# Reading an antibody interface on a glutaredoxin fold

The target is a glutaredoxin family protein from Bacillaceae, and the sequence used here may be one domain of it. Glutaredoxins are small redox proteins, and the C13-S14-F15-C16 stretch matches their familiar active-site motif.

Target sequence: MKKTLTLYGHDGCSFCVKAKGWLKENSIHYTMKDTTDEKNHQEFRQYNSPGVPLLVIKEQETQKEETIIGFTPERYTKALK

The binder is an antibody Fv, a heavy and light variable domain pair. Its residues carry the prefixes H: and L:, and are numbered sequentially along each chain. Residues without a prefix belong to the target.

Starting design: VH: QVQLVQSGAEVKKPGSSVKVSCKASGGSISNFAVSWVRQAPGQGLEWMGWIDLKFNMANYAQKFQGRVIITADESSNTAYMELNSLKSEDTAVYYCAKNRPPEEIDGIMIYGTILEIWGQGTMVTVSS VL: DIVLTQTPLSLPVSLGDQASISCRSSQSLLNSLGISPVHWYLQKPGQSPKLLIYKTSNRDSGVPDRFSGSGSGTDFTLKISRVEAEDLGVYFCSQQASVNSLTFGAGTKLELK

Every structure and outcome below is computed from predicted models; no binding has been measured.

In its model, the starting design lays the long CDR-H3 loop over the region around C13, G51 and V52. H:M109 packs on C13 and V52, and its backbone pairs with that of V52. H:I108 sits on G51 and I69, H:Y111 reaches H10 and V52, and the backbone of H:G107 pairs with that of F71. H:E104 bonds to S14, while H:D106 forms a salt bridge with R75. CDR-H2 covers H10 with H:F55 and R45 with H:N59. The light chain adds L:Q96 on P50 and L:V99 on F44 and S49.

Each variant below is built on the best design so far, called the template.

## CDR-H2 at H10, CDR-H3 at P50 and V52

The variant H:F55E, H:I110Y, L:L30F and L:S98D is predicted to be neutral overall, and the template stays as it was. At position 55, the phenylalanine that packed on H10 gives way to a glutamate that hydrogen-bonds to it. H:Y110 now packs on P50, which the isoleucine only grazed, and L:D98 rests on N48 and S49. L:F30 has no steady contact, like the leucine before it. Perhaps the new polar contact at H10 offsets the lost aromatic packing, but four changes together cannot show this.

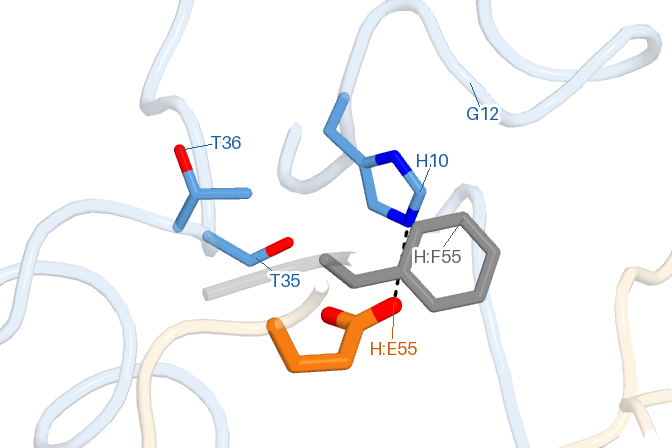
Close-up of H:F55E, with the old side chain in gray, the new one in orange and target residues H10, G12, T35 and T36 in blue. Here and below, any dashes link polar atoms that lie close in one sampled model; the text follows the consensus of the predictions, so the two can differ.

With H:G107A, H:M109I and L:L30P, predicted affinity is far lower, so the template is kept. H:G107 had paired its backbone with F71; H:A107 has no steady contact. H:M109 had packed on C13 and V52 and paired with the V52 backbone, whereas H:I109 merely grazes P50. The binder also shifts on the target, and H:D106 loses its backbone hydrogen bond to R75. L:P30, like L:L30, touches nothing steadily. The loss of backbone pairing on both sides of H:I108 is a likely cause, though the contacts do not say which change set it off.

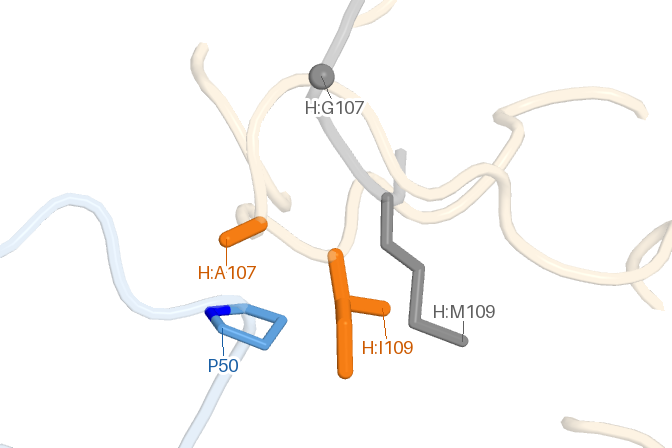
Close-up of H:M109I and H:G107A, with target residue P50.

## CDR-L3 beside N48 and R45

L:A97Q, a single change, is predicted to be beneficial and becomes part of the template. Neither side chain does much at the target directly: the alanine has no steady contact, and the glutamine only brushes N48 and P50. The differences lie nearby. L:S98 now packs on N48, the side chain of L:N100 hydrogen-bonds to the backbone of R45, and H:N59 bonds to H41. The longer, polar glutamine may help indirectly by settling the loop around it, but the contacts alone do not prove that.

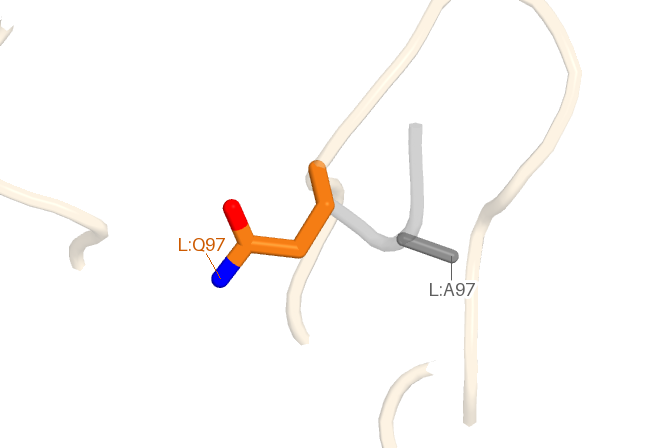
Close-up of L:A97Q, with no target residue near enough to be drawn.

The variant H:F55K, H:N56L, H:E104N and L:N100W is predicted to be strongly deleterious, and the template does not change. L:W100 actually touches more than the asparagine did, packing on H41, F44 and R45 and hydrogen-bonding to H41. H:K55 still packs on H10. Elsewhere, H:L56 loses the contacts H:N56 had with T36, including a hydrogen bond to its backbone, and H:N104 keeps F15 but gives up both hydrogen bonds to S14. Those lost polar contacts may outweigh the tryptophan's added surface; the variant does not separate the four changes.

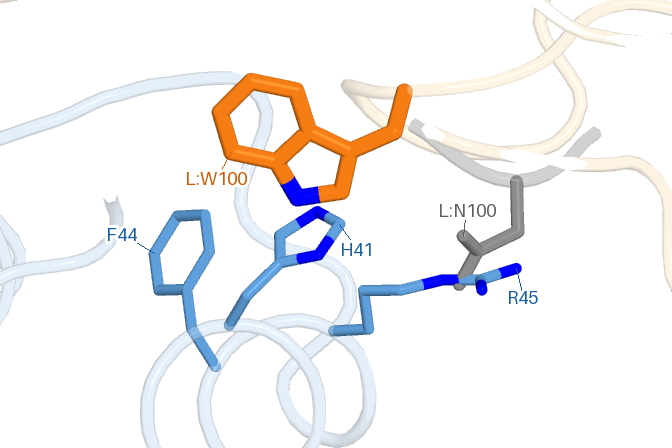
Close-up of L:N100W, with target residues H41, F44 and R45.

## The hydrophobic patch under H:I108

H:I108F, tested alone, gives lower predicted affinity, and the template keeps its isoleucine. H:I108 packs on P50, G51, V52, I69 and G70. The phenylalanine holds on to P50, I69 and G70 but loses G51 and V52. Both side chains are hydrophobic, so size is the more likely issue: the bulkier ring may not fit as well in a space that suits isoleucine.

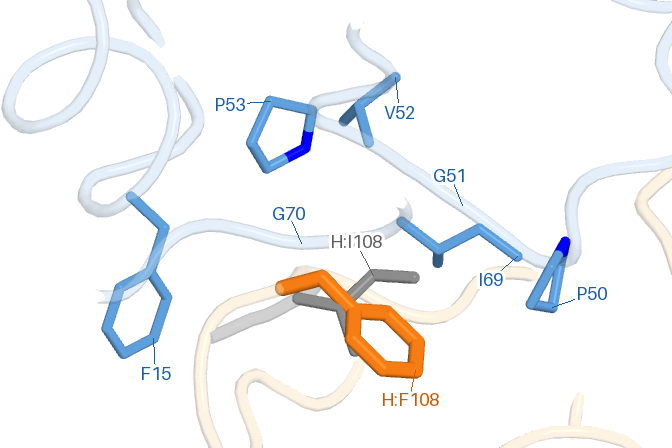
Close-up of H:I108F, with target residues including P50, G51, V52, I69 and G70.

H:F55M, H:N59K, H:G107D and H:I108Q together are predicted to be strongly deleterious, leaving the template in place. In the template, these positions supply packing on H10, a hydrogen bond to H41, backbone pairing with F71 and the hydrophobic contact around I69. The variant's model is too uncertain to tell what replaces them. One plausible problem is polar H:Q108 in a place where isoleucine met a largely nonpolar surface, but its share of the loss cannot be isolated.

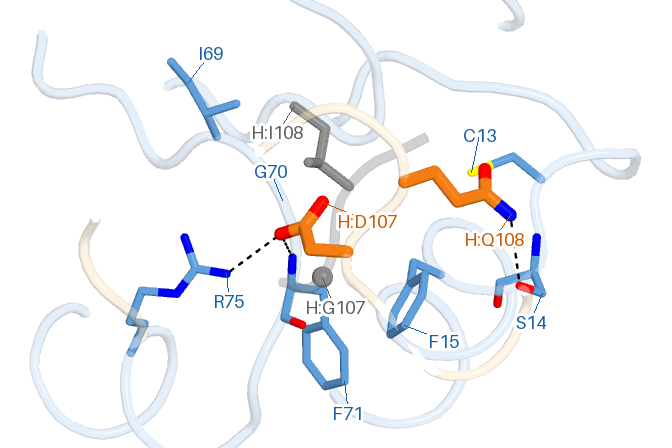
Close-up of H:I108Q and H:G107D, with target residues including I69, G70, F71 and R75.

## From R45 to the strand at V52

For H:A58V, H:I110L, L:N31L and L:S32E, predicted affinity is higher, and all four changes enter the template. The clearest new contact is H:L110 packing on P50, where H:I110 had barely reached. H:V58 only skims H41 and R45, without the backbone hydrogen bond to R45 that H:A58 made. L:L31 has no steady contact, as before, and L:E32 loses a faint touch on I69 and R75. The salt bridge between H:D106 and R75 is also gone. Better hydrophobic cover on P50 may contribute, but the gain belongs to the set.

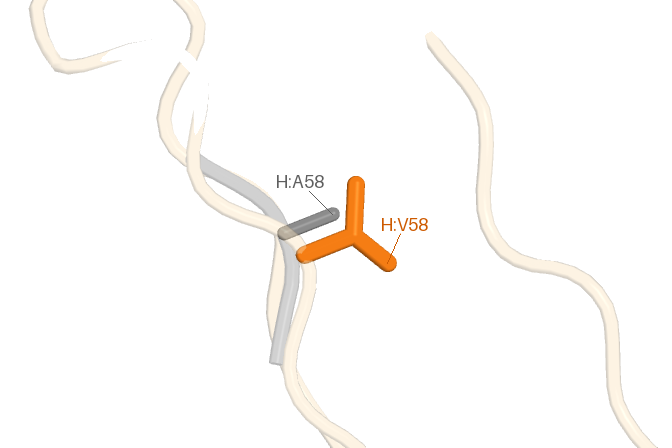
Close-up of H:A58V, with no target residue near enough to be drawn.

H:M109L, on its own, is predicted to be neutral, and the template retains methionine for now. Leucine gives up the contact with H10 but still packs on C13 and V52 and still pairs with the V52 backbone. L:N100 gains a hydrogen bond to N48. Leucine and methionine are both sizeable and nonpolar, which probably explains why one can stand in for the other.

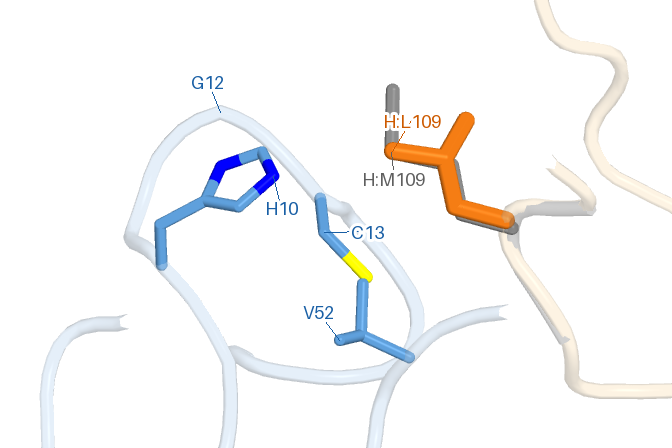
Close-up of H:M109L, with target residues H10, G12, C13 and V52.

H:M109S, at the same position and again alone, gives far lower predicted affinity, so the template is unchanged. The serine keeps the backbone pairing with V52 and some packing on C13, but loses the side-chain contacts with V52 and H10. Because leucine also loses H10, the missing V52 packing is the more telling difference. Serine is probably too small and polar to fill this spot.

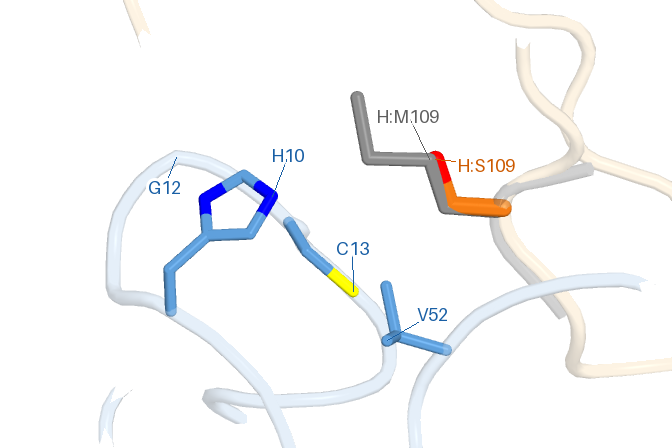
Close-up of H:M109S, with target residues H10, G12, C13 and V52.

## H10, R75 and the tip of CDR-H3

H:F55Y, H:D106N and H:M109L together are predicted to be beneficial, and all three are carried into the template. H:Y55 packs on H10 just as the phenylalanine did. H:N106 has no steady contact, so the backbone hydrogen bond from H:D106 to R75 disappears. H:L109 keeps C13, V52 and the backbone pairing. L:V99 now packs on R45 and L:N100 bonds to N48, while H:I108 loses I69. Since H:M109L alone is neutral, the gain likely involves one of its partners or the combination; the contacts do not settle which.

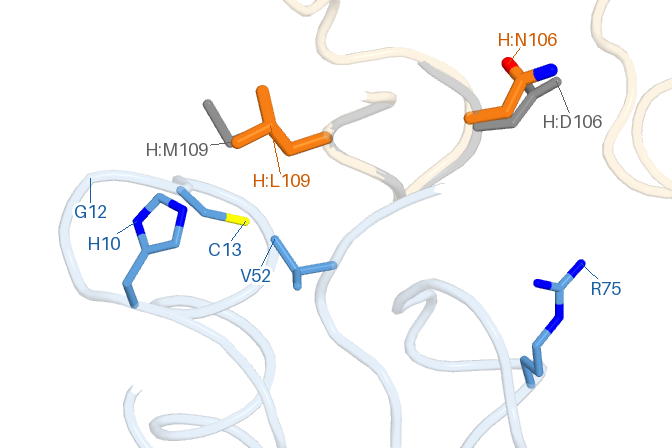
Close-up of H:M109L and H:D106N, with target residues H10, G12, C13, V52 and R75.

The variant H:V58N, H:I108L, H:L109R and H:L110P is predicted to be strongly deleterious, and none of it is carried forward. In the template, H:V58 makes a backbone hydrogen bond to R45, H:I108 packs on P50 and G51, H:L109 covers C13 and V52, and H:L110 sits on P50. The variant's model is not reliable enough to read new contacts from. A charged arginine in place of the nonpolar H:L109 is a reasonable suspect, but three other changes came with it.

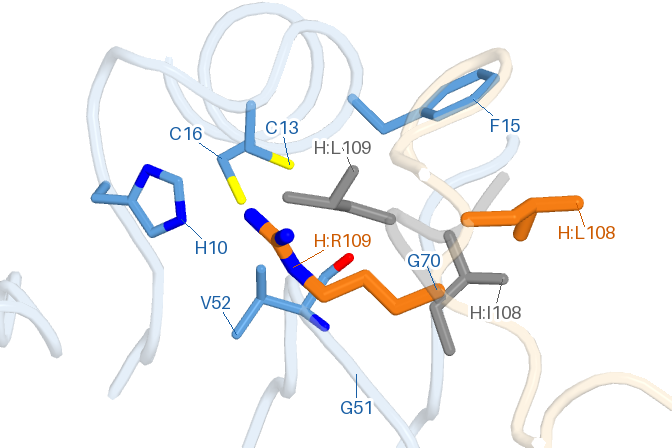
Close-up of H:I108L and H:L109R laid onto the template's pose, with target residues including C13, G51 and V52.

With H:Y55H, H:G107L, H:L110E and L:L33Y, predicted affinity is far lower, and the template stands. The residues replaced had packed on H10, paired with the F71 backbone, covered P50 and packed on I69, in that order. Once more the model gives no trustworthy placement for their successors. Putting a charged glutamate where leucine met P50 probably costs hydrophobic contact, though the result cannot be pinned on that change.

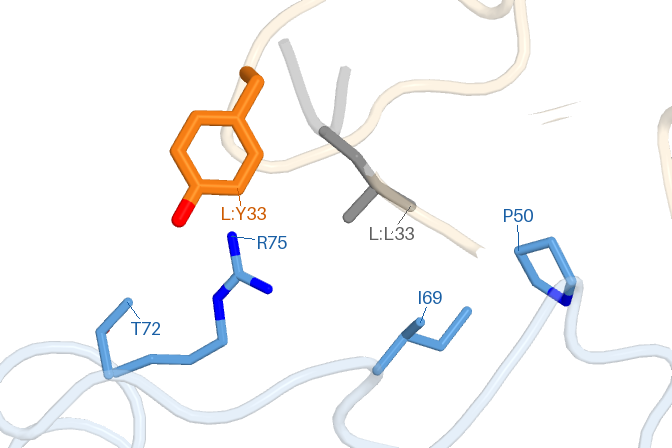
Close-up of L:L33Y laid onto the template's pose, with target residues P50, I69, T72 and R75.

## Around R45 and H:Y111

The variant H:V58A, H:L110V, L:S98P and L:N100D is predicted to be strongly deleterious, so the template remains. L:D100 gains a salt bridge with R45 and a hydrogen bond to H41, but loses the bonds L:N100 made to N48 and the R45 backbone. L:P98 still packs on N48. H:V110 barely meets P50, and H:A58 loses the backbone bond to R45. Farther away, H:N56 and H:E104 lose hydrogen bonds to the backbones of T36 and S14. The new charge pairing evidently does not make up for the rest in this prediction, perhaps because the shorter valine covers P50 less well.

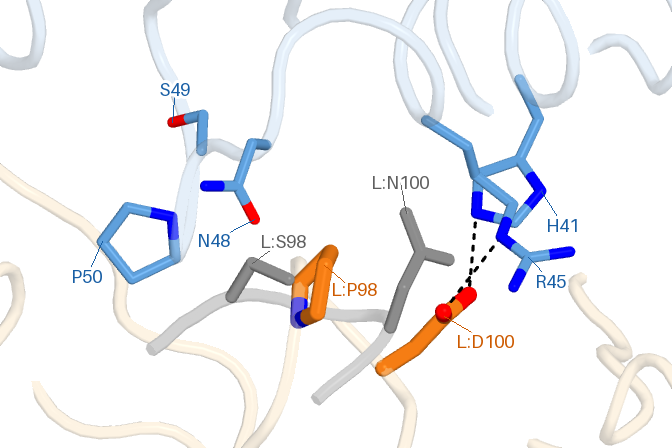
Close-up of L:S98P and L:N100D, with target residues H41, R45, N48, S49 and P50.

H:Y111R, a lone change, is predicted to be strongly deleterious, and the template keeps its tyrosine. H:Y111 hydrogen-bonds to H10, packs on G51 and V52, and pairs with the P50 backbone. The arginine preserves that pairing and finds the S49 backbone, but loses H10 and V52, and the binder settles in a different pose. It also brings a positive charge close to R45, where repulsion is a likely penalty.

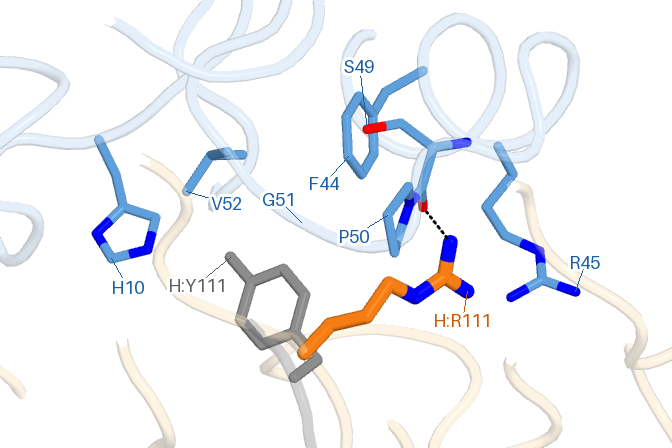
Close-up of H:Y111R, with target residues including H10, R45, P50, G51 and V52.

H:N59L, H:Y111I, L:L30N and L:L33M together give far lower predicted affinity, and the template is retained. H:I111 keeps the backbone pairing with P50 but loses the hydrogen bond to H10 and the packing on V52. H:L59 packs on H41 without bonding to it. L:N30 drops its contact with P50, and L:M33 only grazes I69. H:N56 also loses T36, and H:V58 loses R45. Isoleucine and leucine side chains cannot hydrogen-bond, which may explain part of the loss, but the shares remain unknown.

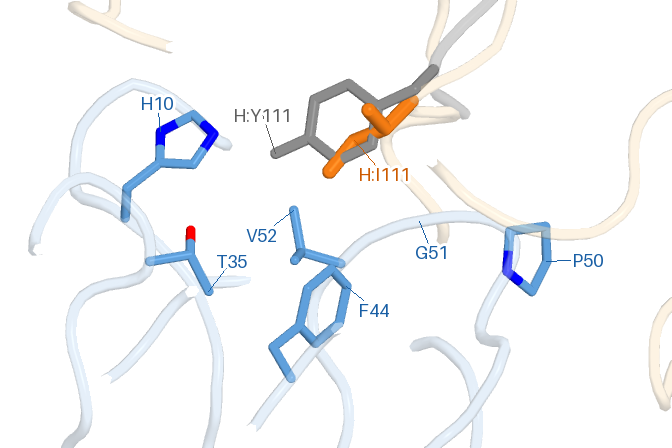
Close-up of H:Y111I, with target residues including H10, F44, P50, G51 and V52.

## What this target wants from a binder

The best design overall is the template that took in H:F55Y, H:D106N and H:M109L, on top of L:A97Q and the set H:A58V, H:I110L, L:N31L and L:S32E. Its predicted affinity is far higher than the starting design's.

Final design: VH: QVQLVQSGAEVKKPGSSVKVSCKASGGSISNFAVSWVRQAPGQGLEWMGWIDLKYNMVNYAQKFQGRVIITADESSNTAYMELNSLKSEDTAVYYCAKNRPPEEINGILLYGTILEIWGQGTMVTVSS VL: DIVLTQTPLSLPVSLGDQASISCRSSQSLLLELGISPVHWYLQKPGQSPKLLIYKTSNRDSGVPDRFSGSGSGTDFTLKISRVEAEDLGVYFCSQQQSVNSLTFGAGTKLELK

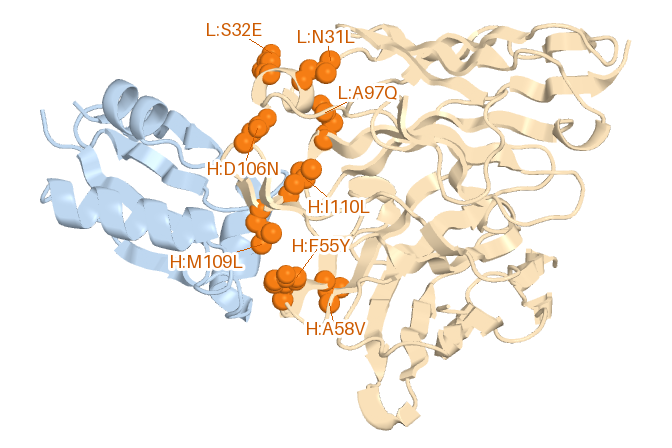
The whole final complex, with the target in pale blue, the binder in pale orange and the side chains that differ from the start as orange spheres.

The predictions favor a CDR-H3 that is nonpolar at its center. Position H:109 wants a sizeable, flexible nonpolar side chain over C13 and V52: methionine and leucine serve about equally, while serine is strongly disfavored. H:I108 suits the patch around P50 and G51 better than phenylalanine does. H:Y111 looks valuable for joining a hydrogen bond at H10 to packing on V52, and arginine there is best avoided.

Other lessons are less certain because changes came together. Leucine at H:110 goes with a gain and covers P50. Glycine at H:107 pairs with the F71 backbone, and every variant replacing it fares far worse, always with other changes present. At H10, an aromatic residue at H:55 appears in every template. The polar contacts of H:N56 with T36, H:N59 with H41 and H:E104 with S14 also seem worth keeping.

On the light chain, L:A97Q earns its place alone. L:N100 is best left as it is, since neither tryptophan's extra contact nor aspartate's salt bridge accompanies a gain. The link from H:106 to R75 appears dispensable, as the best design does without it. More contact, then, is not a reliable guide here: the predictions favor side chains that fit the nonpolar center while leaving the backbone pairing and surrounding polar contacts intact.